# Antibody Replacements at the Surface of a DUF465 Protein

The binder covers a largely helical surface of a DUF465 domain-containing protein, where arginines and lysines lie among leucines and a few acidic residues. It is an antibody Fv, examined here through a ranked series of mutants. All structures and binding effects are computed, and none is measured.

Target sequence: MDTTSPSDIALKLAELRQQHRALDERIAQLAANAGDELEAKRLKRRKLQLKDCIARLESLLIPDEPA

Starting binder: VH: QVQLQQSGPRLVRPSQTLSLTCAISGDSISKEFVYWSWIRQSPSRGLEWLGRTFYIFVAFDDYAVSVKSRITVNPDTSRNQFTLQLNSVTPEDTALYYCARTGEGPYGPDNGFAYWGQGTLVTVSS VL: QSALTQPASVSGSPGQSITISCTGTSSGGVDMDFVSWYQQHPDKAPKVLLYEVSTRPSGVSSRFSGSKSGNTASLTISGLQAEDQADYHCSSSASVTEEVFGGGTKLTVL

Modelled complex:
């Protein structure tokens, strides 16, 4: 895996955070329509995946936890 | 159509590293919205998911708690393949090893392993 | 010890329906809404039959169906045929980052 620059990571983080917010909005829309439970569960799983990946990318920008 | 072709040695000595390769045809290792996994099977433990790699812009990996300290799964975009490395093996690691990929869905991977390699029986023995 | 429990074996006669269960452990965090099922014949790789409990991939016979009640997912095979004799495995997520398989069920067609 090639080394990715801090600025490239920051750009991708902005992208993933926007996707995460968009999923929040979509999940809220599905809850208002009260009938698409499996679809809402799929979106919640994707949201959890994105949150986990965001956390991992954020850790690459911080050299050490106590830092 | 997606096909997974495995290769690697069938005999590994205890304390050494087990290394296997899964070559991909019909699609790219860097395809988003799929998981690329290693799974093994033994008579005593059945099927065991070991770990995976997947892409969201960059590669990520996830590993089963039971092997997390010894396992690495690496994608190789130039050769369109991914590898398993399992360090410090013991006879308990003797198993039939499979690579597998999920199907794809509109919100990320389907949760079923739709594609499987042919399997590689690895024996860990002196 | 798997977080998903399956019976070790089940049997049925040709033409009958049989059901194989997959139960999440009482203390586990396994997501039973996303159970998948696999058929495995001797010396062959597993083949996906169902995912997301009841979704059947293209090319899988409608004789295979899935359901869930509480913490138990079920695979039902209707119109049992000799070729259905195989091992059957269930799988799902133990967490966002970990997958798990059941112990497997050997189906014998008598």

The prefixes H: and L: mark the binder's heavy and light chains, and unprefixed residues belong to the target. Numbering runs sequentially along each chain. Each mutant is made from, and compared with, the best design so far, called the incumbent.

## 1. L:T97Y

Q: Which is predicted to bind more tightly, the L:T97Y mutant or the incumbent?

A: Neither; they look equivalent. In CDR-L3, L:Thr97 only grazes Arg56. Tyrosine rests against Arg56 and Asp52 and hydrogen-bonds to the latter, but the added contact brings no evident advantage. Threonine stays.

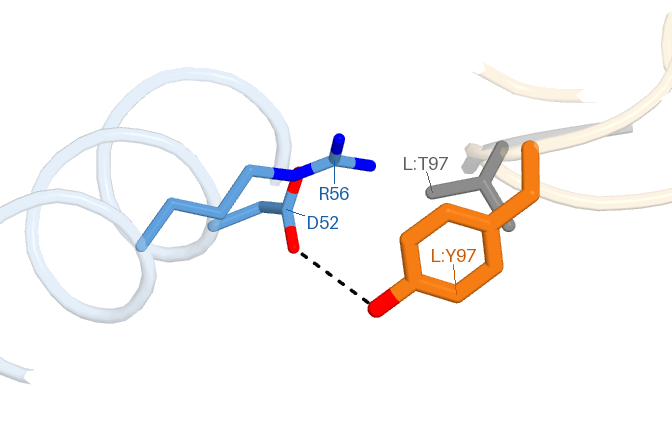
L:T97Y beside Asp52 and Arg56, with the old side chain gray, the new one orange and target residues blue. Here and below, any dashes link polar atoms that lie close in one sampled model; the text goes by what most predictions agree on, which may be fewer bonds.

## 2. L:F34Q

Q: Does L:F34Q compromise predicted recognition of the target?

A: No, recognition looks unaffected. L:Phe34 in CDR-L1 lies against Lys41, Arg42 and Arg45, while glutamine keeps only Arg45. The ring's broader coverage seems dispensable, but the incumbent stands.

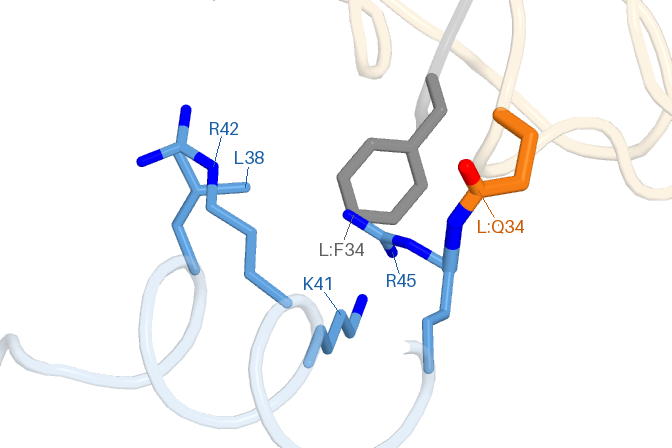
L:F34Q with Leu38, Lys41, Arg42 and Arg45.

## 3. L:D33Y

Q: Would one expect the L:D33Y mutant to bind less well than the incumbent?

A: No, comparable binding is expected. L:Asp33 in CDR-L1 forms a salt bridge with Lys41. Tyrosine still touches that lysine and hydrogen-bonds to Glu37, while contacts appear elsewhere, including a bridge from L:Glu99 to Arg45. These gains may offset the lost charge pair. Aspartate is retained.

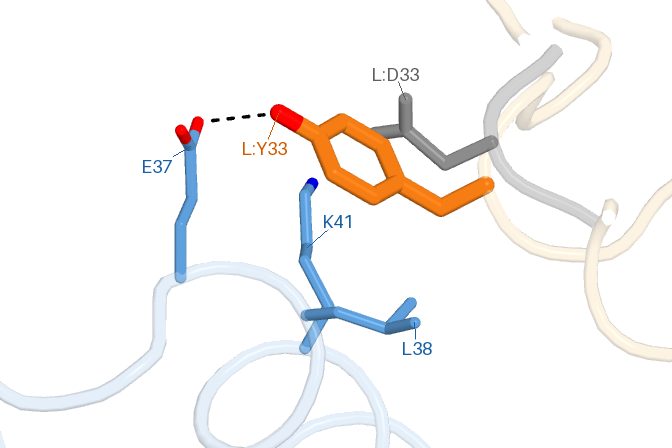
L:D33Y with Glu37, Leu38 and Lys41.

## 4. L:T97R

Q: In which direction is L:T97R predicted to shift affinity?

A: Upward; computed affinity rises. Where threonine only brushes Arg56, arginine in CDR-L3 lies against it and forms a salt bridge with Asp52. L:Val96 also gains contact with Gln49. Since tyrosine reaches Asp52 without benefit, charge pairing is the likely advantage, apparently outweighing repulsion from the nearby Arg56. This mutant becomes the incumbent.

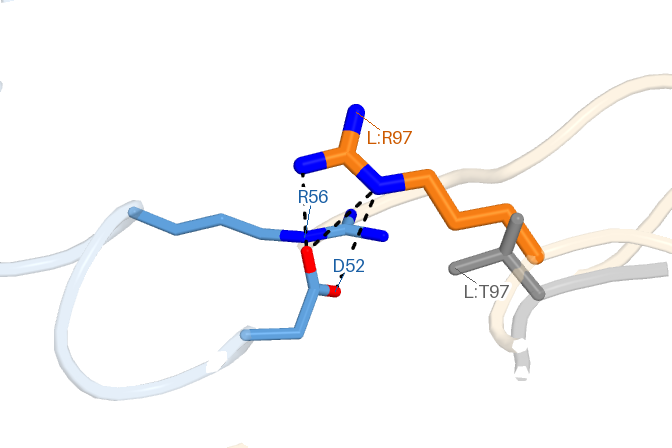
L:T97R with Asp52 and Arg56.

## 5. H:P109V

Q: Does H:P109V improve modelled binding, or is it a liability?

A: Neither; it looks neutral. H:Pro109 in CDR-H3 skims Arg45, Arg46 and Gln49, and valine skims only Gln49, so there is probably little to lose. Elsewhere, H:Arg52 comes near the similarly charged Arg56. Proline stays.

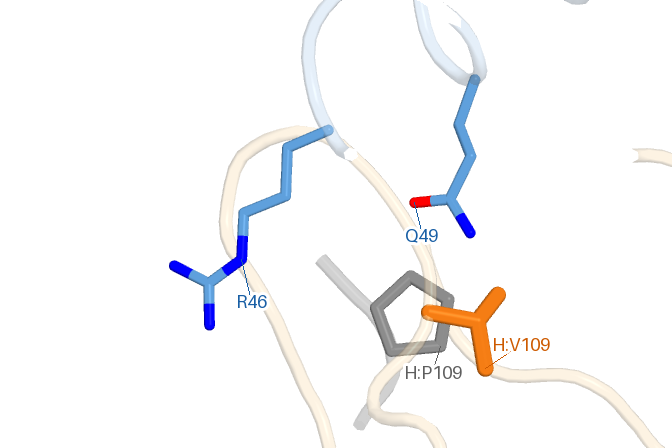
H:P109V with Arg46 and Gln49.

## 6. H:Y107L

Q: Between the H:Y107L mutant and the incumbent, which has the tighter predicted binding?

A: Neither; they rank about equally. H:Tyr107 in CDR-H3 hydrogen-bonds to Glu39 and leans on Leu43 and Arg46, whereas leucine hardly reaches Arg26 and Arg46. The contacts do not explain why this loss is tolerated. Tyrosine remains.

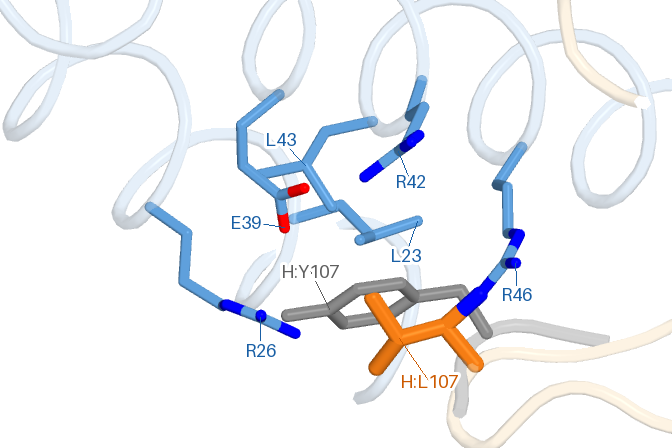
H:Y107L with Arg26, Glu39, Leu43 and Arg46.

## 7. H:V58H

Q: Is H:V58H predicted to compromise recognition?

A: No, recognition appears unchanged. H:Val58 in CDR-H2 lightly touches Thr4, Leu57 and Leu60. Histidine settles against Leu60, while H:Arg52 again approaches Arg56. These effects may be small or may cancel, and valine is kept.

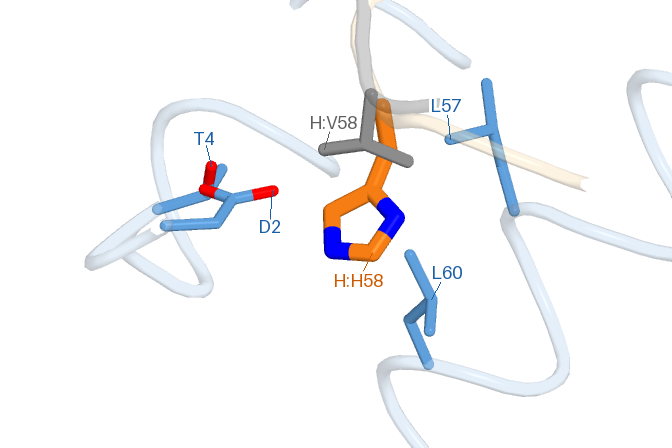
H:V58H with Thr4, Leu57 and Leu60.

## 8. H:F33W

Q: Would one anticipate weaker binding from H:F33W than from the incumbent?

A: No; better binding is predicted. H:Phe33 in CDR-H1 rests against Arg46. Tryptophan keeps that contact and extends along the helix to Gln49, Leu50 and Cys53. Its larger ring system probably helps by burying more nonpolar surface. The replacement joins L:T97R in the incumbent.

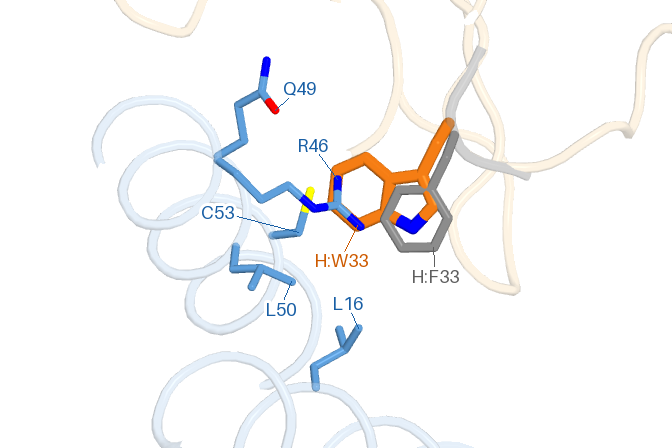
H:F33W with Arg46, Gln49, Leu50 and Cys53.

## 9. H:Y107R

Q: Which way does H:Y107R move predicted affinity?

A: Neither way; it is likely unchanged. Arginine preserves tyrosine's contact with Arg42 and backbone hydrogen bond to Arg46, but gives up Glu39 and Leu43 and puts positive charge beside Arg42. H:Phe54 also loses Arg56, and L:Phe34 loses Lys41. The contacts leave the lack of a penalty unexplained. Tyrosine stays.

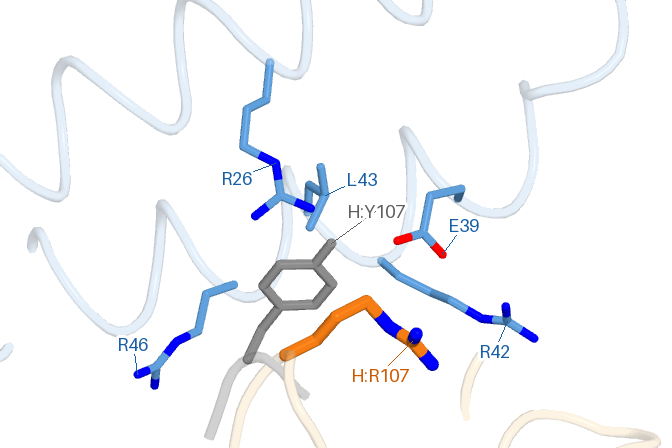
H:Y107R with Glu39, Arg42, Leu43 and Arg46.

## 10. H:D61E

Q: Is H:D61E an improvement or a liability for computed binding?

A: Neither; it comes out neutral. H:Asp61 in CDR-H2 makes a backbone hydrogen bond to Arg56, which the longer glutamate merely grazes. Keeping a negative charge in the vicinity may be enough, or the bond may matter little. Aspartate remains.

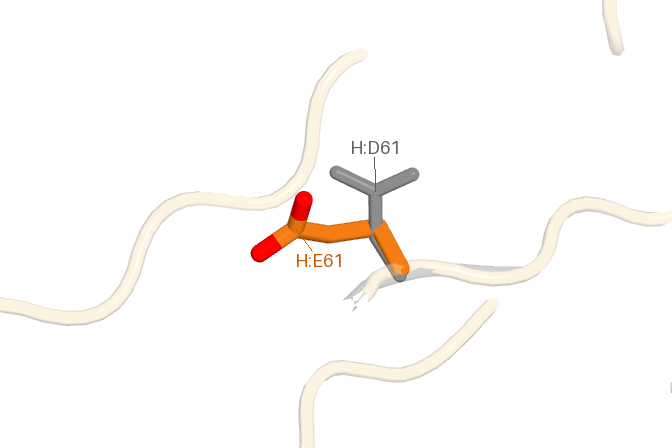
H:D61E, with no target residue close enough to be drawn.

## 11. L:F34N

Q: Which is expected to bind more tightly, the L:F34N mutant or the incumbent?

A: Neither; they look alike. Like glutamine, asparagine holds Arg45 but lets go of Lys41 and Arg42. Elsewhere, L:Glu52 gains a salt bridge with Arg45 and H:Val58 meets Thr4, perhaps compensating. The replacement is not carried forward.

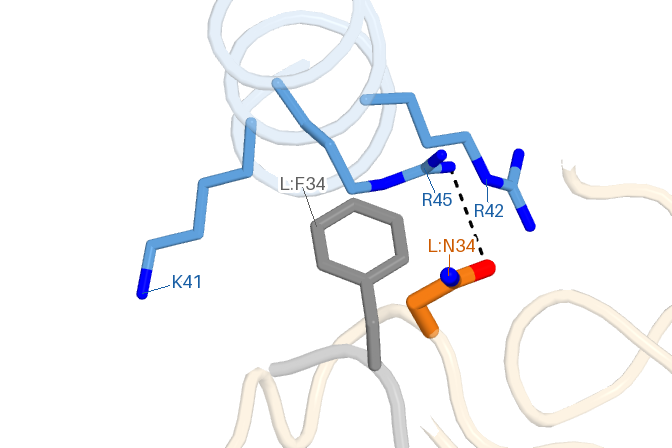
L:F34N with Lys41, Arg42 and Arg45.

## 12. H:Y35N

Q: Does H:Y35N compromise modelled recognition of the target?

A: Yes, recognition is predicted to suffer. Tyrosine and asparagine at this CDR-H1 position both just skim Gln49, so the cause seems indirect. H:Trp33 loses Cys53 and H:Phe54 loses Arg56, although L:Lys68 also moves away from the like-charged Lys41. The tyrosine ring may brace nearby aromatic side chains against the target. The incumbent keeps it.

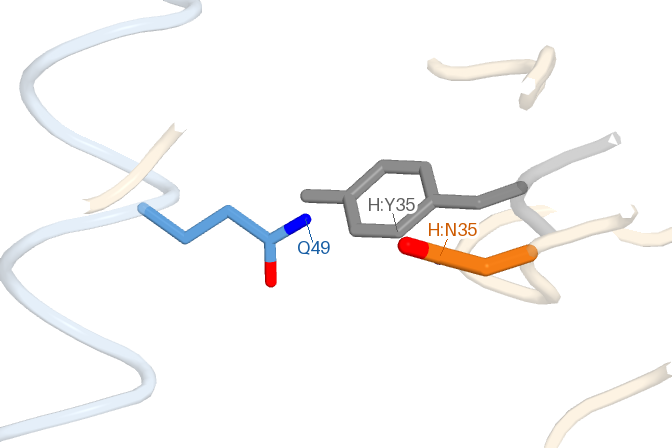
H:Y35N with Gln49.

## 13. L:F34I

Q: Should one expect L:F34I to bind less well than the incumbent?

A: No, similar binding is expected. Of phenylalanine's partners, isoleucine retains only Arg45. The salt bridge from L:Asp33 to Lys41 disappears, while L:Glu52 gains a backbone hydrogen bond to Arg42 and L:Val96 meets Leu48. The position seems to accept polar and aliphatic side chains alike. Phenylalanine stays.

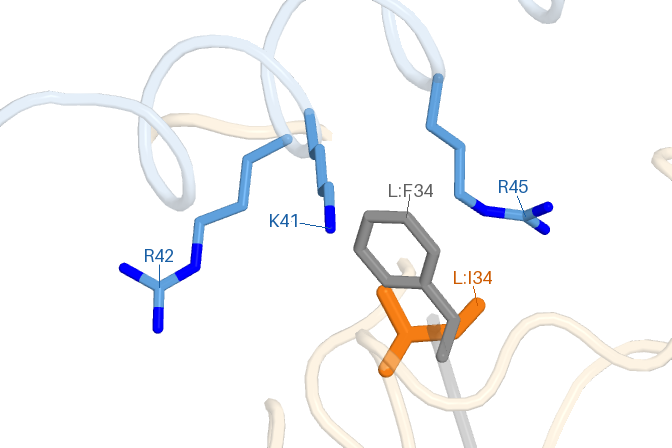
L:F34I with Lys41, Arg42 and Arg45.

## 14. L:D31N

Q: In which direction does L:D31N shift computed affinity?

A: Neither; affinity likely holds steady. L:Asp31 in CDR-L1 forms a salt bridge with Arg45, whereas uncharged asparagine has no lasting target contact. The bridge may be worth little, as is common where water competes for the charges. The incumbent stands.

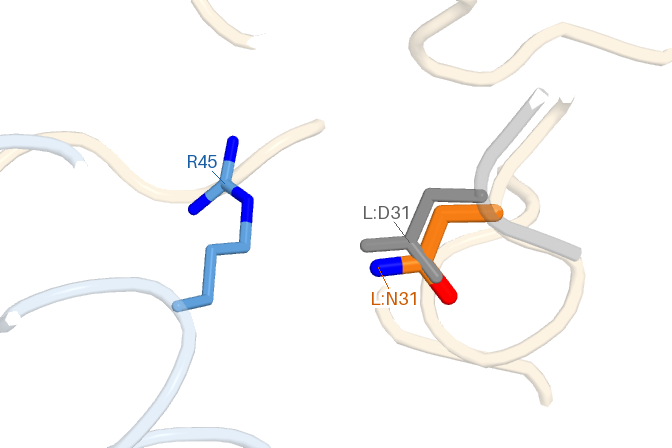
L:D31N with Arg45.

## 15. H:P109V

Q: With H:Trp33 now present, does H:P109V help or hinder predicted binding?

A: Neither; it again looks neutral. Here proline only brushes Gln49, and valine sits against Arg45 and Arg46. The contacts differ from mutant 5 but the result does not, suggesting that this CDR-H3 replacement matters little. Proline is retained.

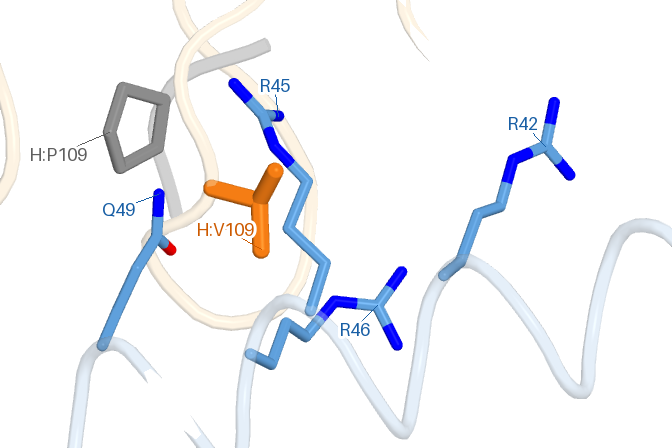
H:P109V with Arg42, Arg45, Arg46 and Gln49.

## 16. H:I56V

Q: Which binds more tightly in the prediction, the H:I56V mutant or the incumbent?

A: The H:I56V mutant. Isoleucine and valine at this CDR-H2 position both nestle against Leu16 and Cys53, so their direct contacts do not explain the gain. Nearby, H:Val58 picks up Thr4, though that also happens in mutant 11 without benefit. The smaller side chain may let the loop seat more comfortably. This mutant becomes the incumbent.

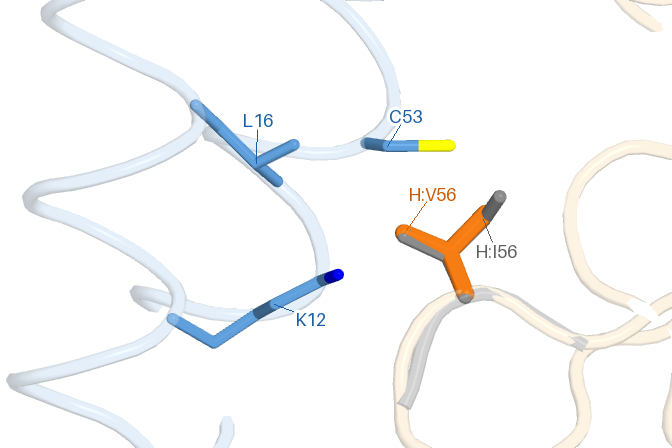
H:I56V with Lys12, Leu16 and Cys53.

## The resulting design

The best design combines L:T97R/H:F33W/H:I56V. Its predicted binding is far better than that of the start, and its interface is modelled with confidence.

Final binder: VH: QVQLQQSGPRLVRPSQTLSLTCAISGDSISKEWVYWSWIRQSPSRGLEWLGRTFYVFVAFDDYAVSVKSRITVNPDTSRNQFTLQLNSVTPEDTALYYCARTGEGPYGPDNGFAYWGQGTLVTVSS VL: QSALTQPASVSGSPGQSITISCTGTSSGGVDMDFVSWYQQHPDKAPKVLLYEVSTRPSGVSSRFSGSKSGNTASLTISGLQAEDQADYHCSSSASVREEVFGGGTKLTVL

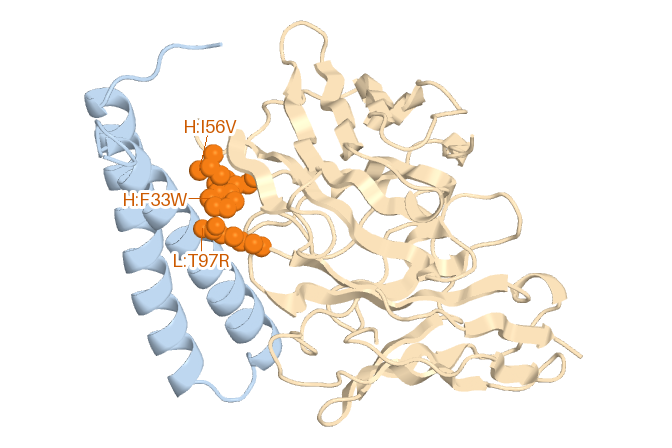
The final complex, with the target pale blue, the binder pale orange and side chains that differ from the start as orange spheres.

## What this target wants from a binder

The predictions favor well-fitted nonpolar side chains around Cys53: a broad aromatic at H:33, spanning the helix from Arg46, and a compact valine at H:56, beside Leu16. At L:97 they favor arginine paired with Asp52 over threonine or tyrosine. They also favor keeping H:Tyr35, probably as a support.

In the final model, H:Phe54 meets Cys53, H:Phe57 covers Thr4, Asp8, Ile9 and Lys12, and H:Phe60 lies against Arg56 and Leu57. Acidic residues answer the target's positive charges: H:Glu32 pairs with Lys12, H:Asp62 with Arg56 and L:Glu52 with Arg42. No mutant alters these positions, so their individual worth is untested.

H:Tyr107, L:Asp31, L:Asp33 and L:Phe34 contact the stretch from Glu39 to Arg46, yet the replacements tried there leave predicted binding about the same. The predictions argue against shrinking H:Tyr35 to asparagine, and against judging a side chain solely by how much of the target it touches.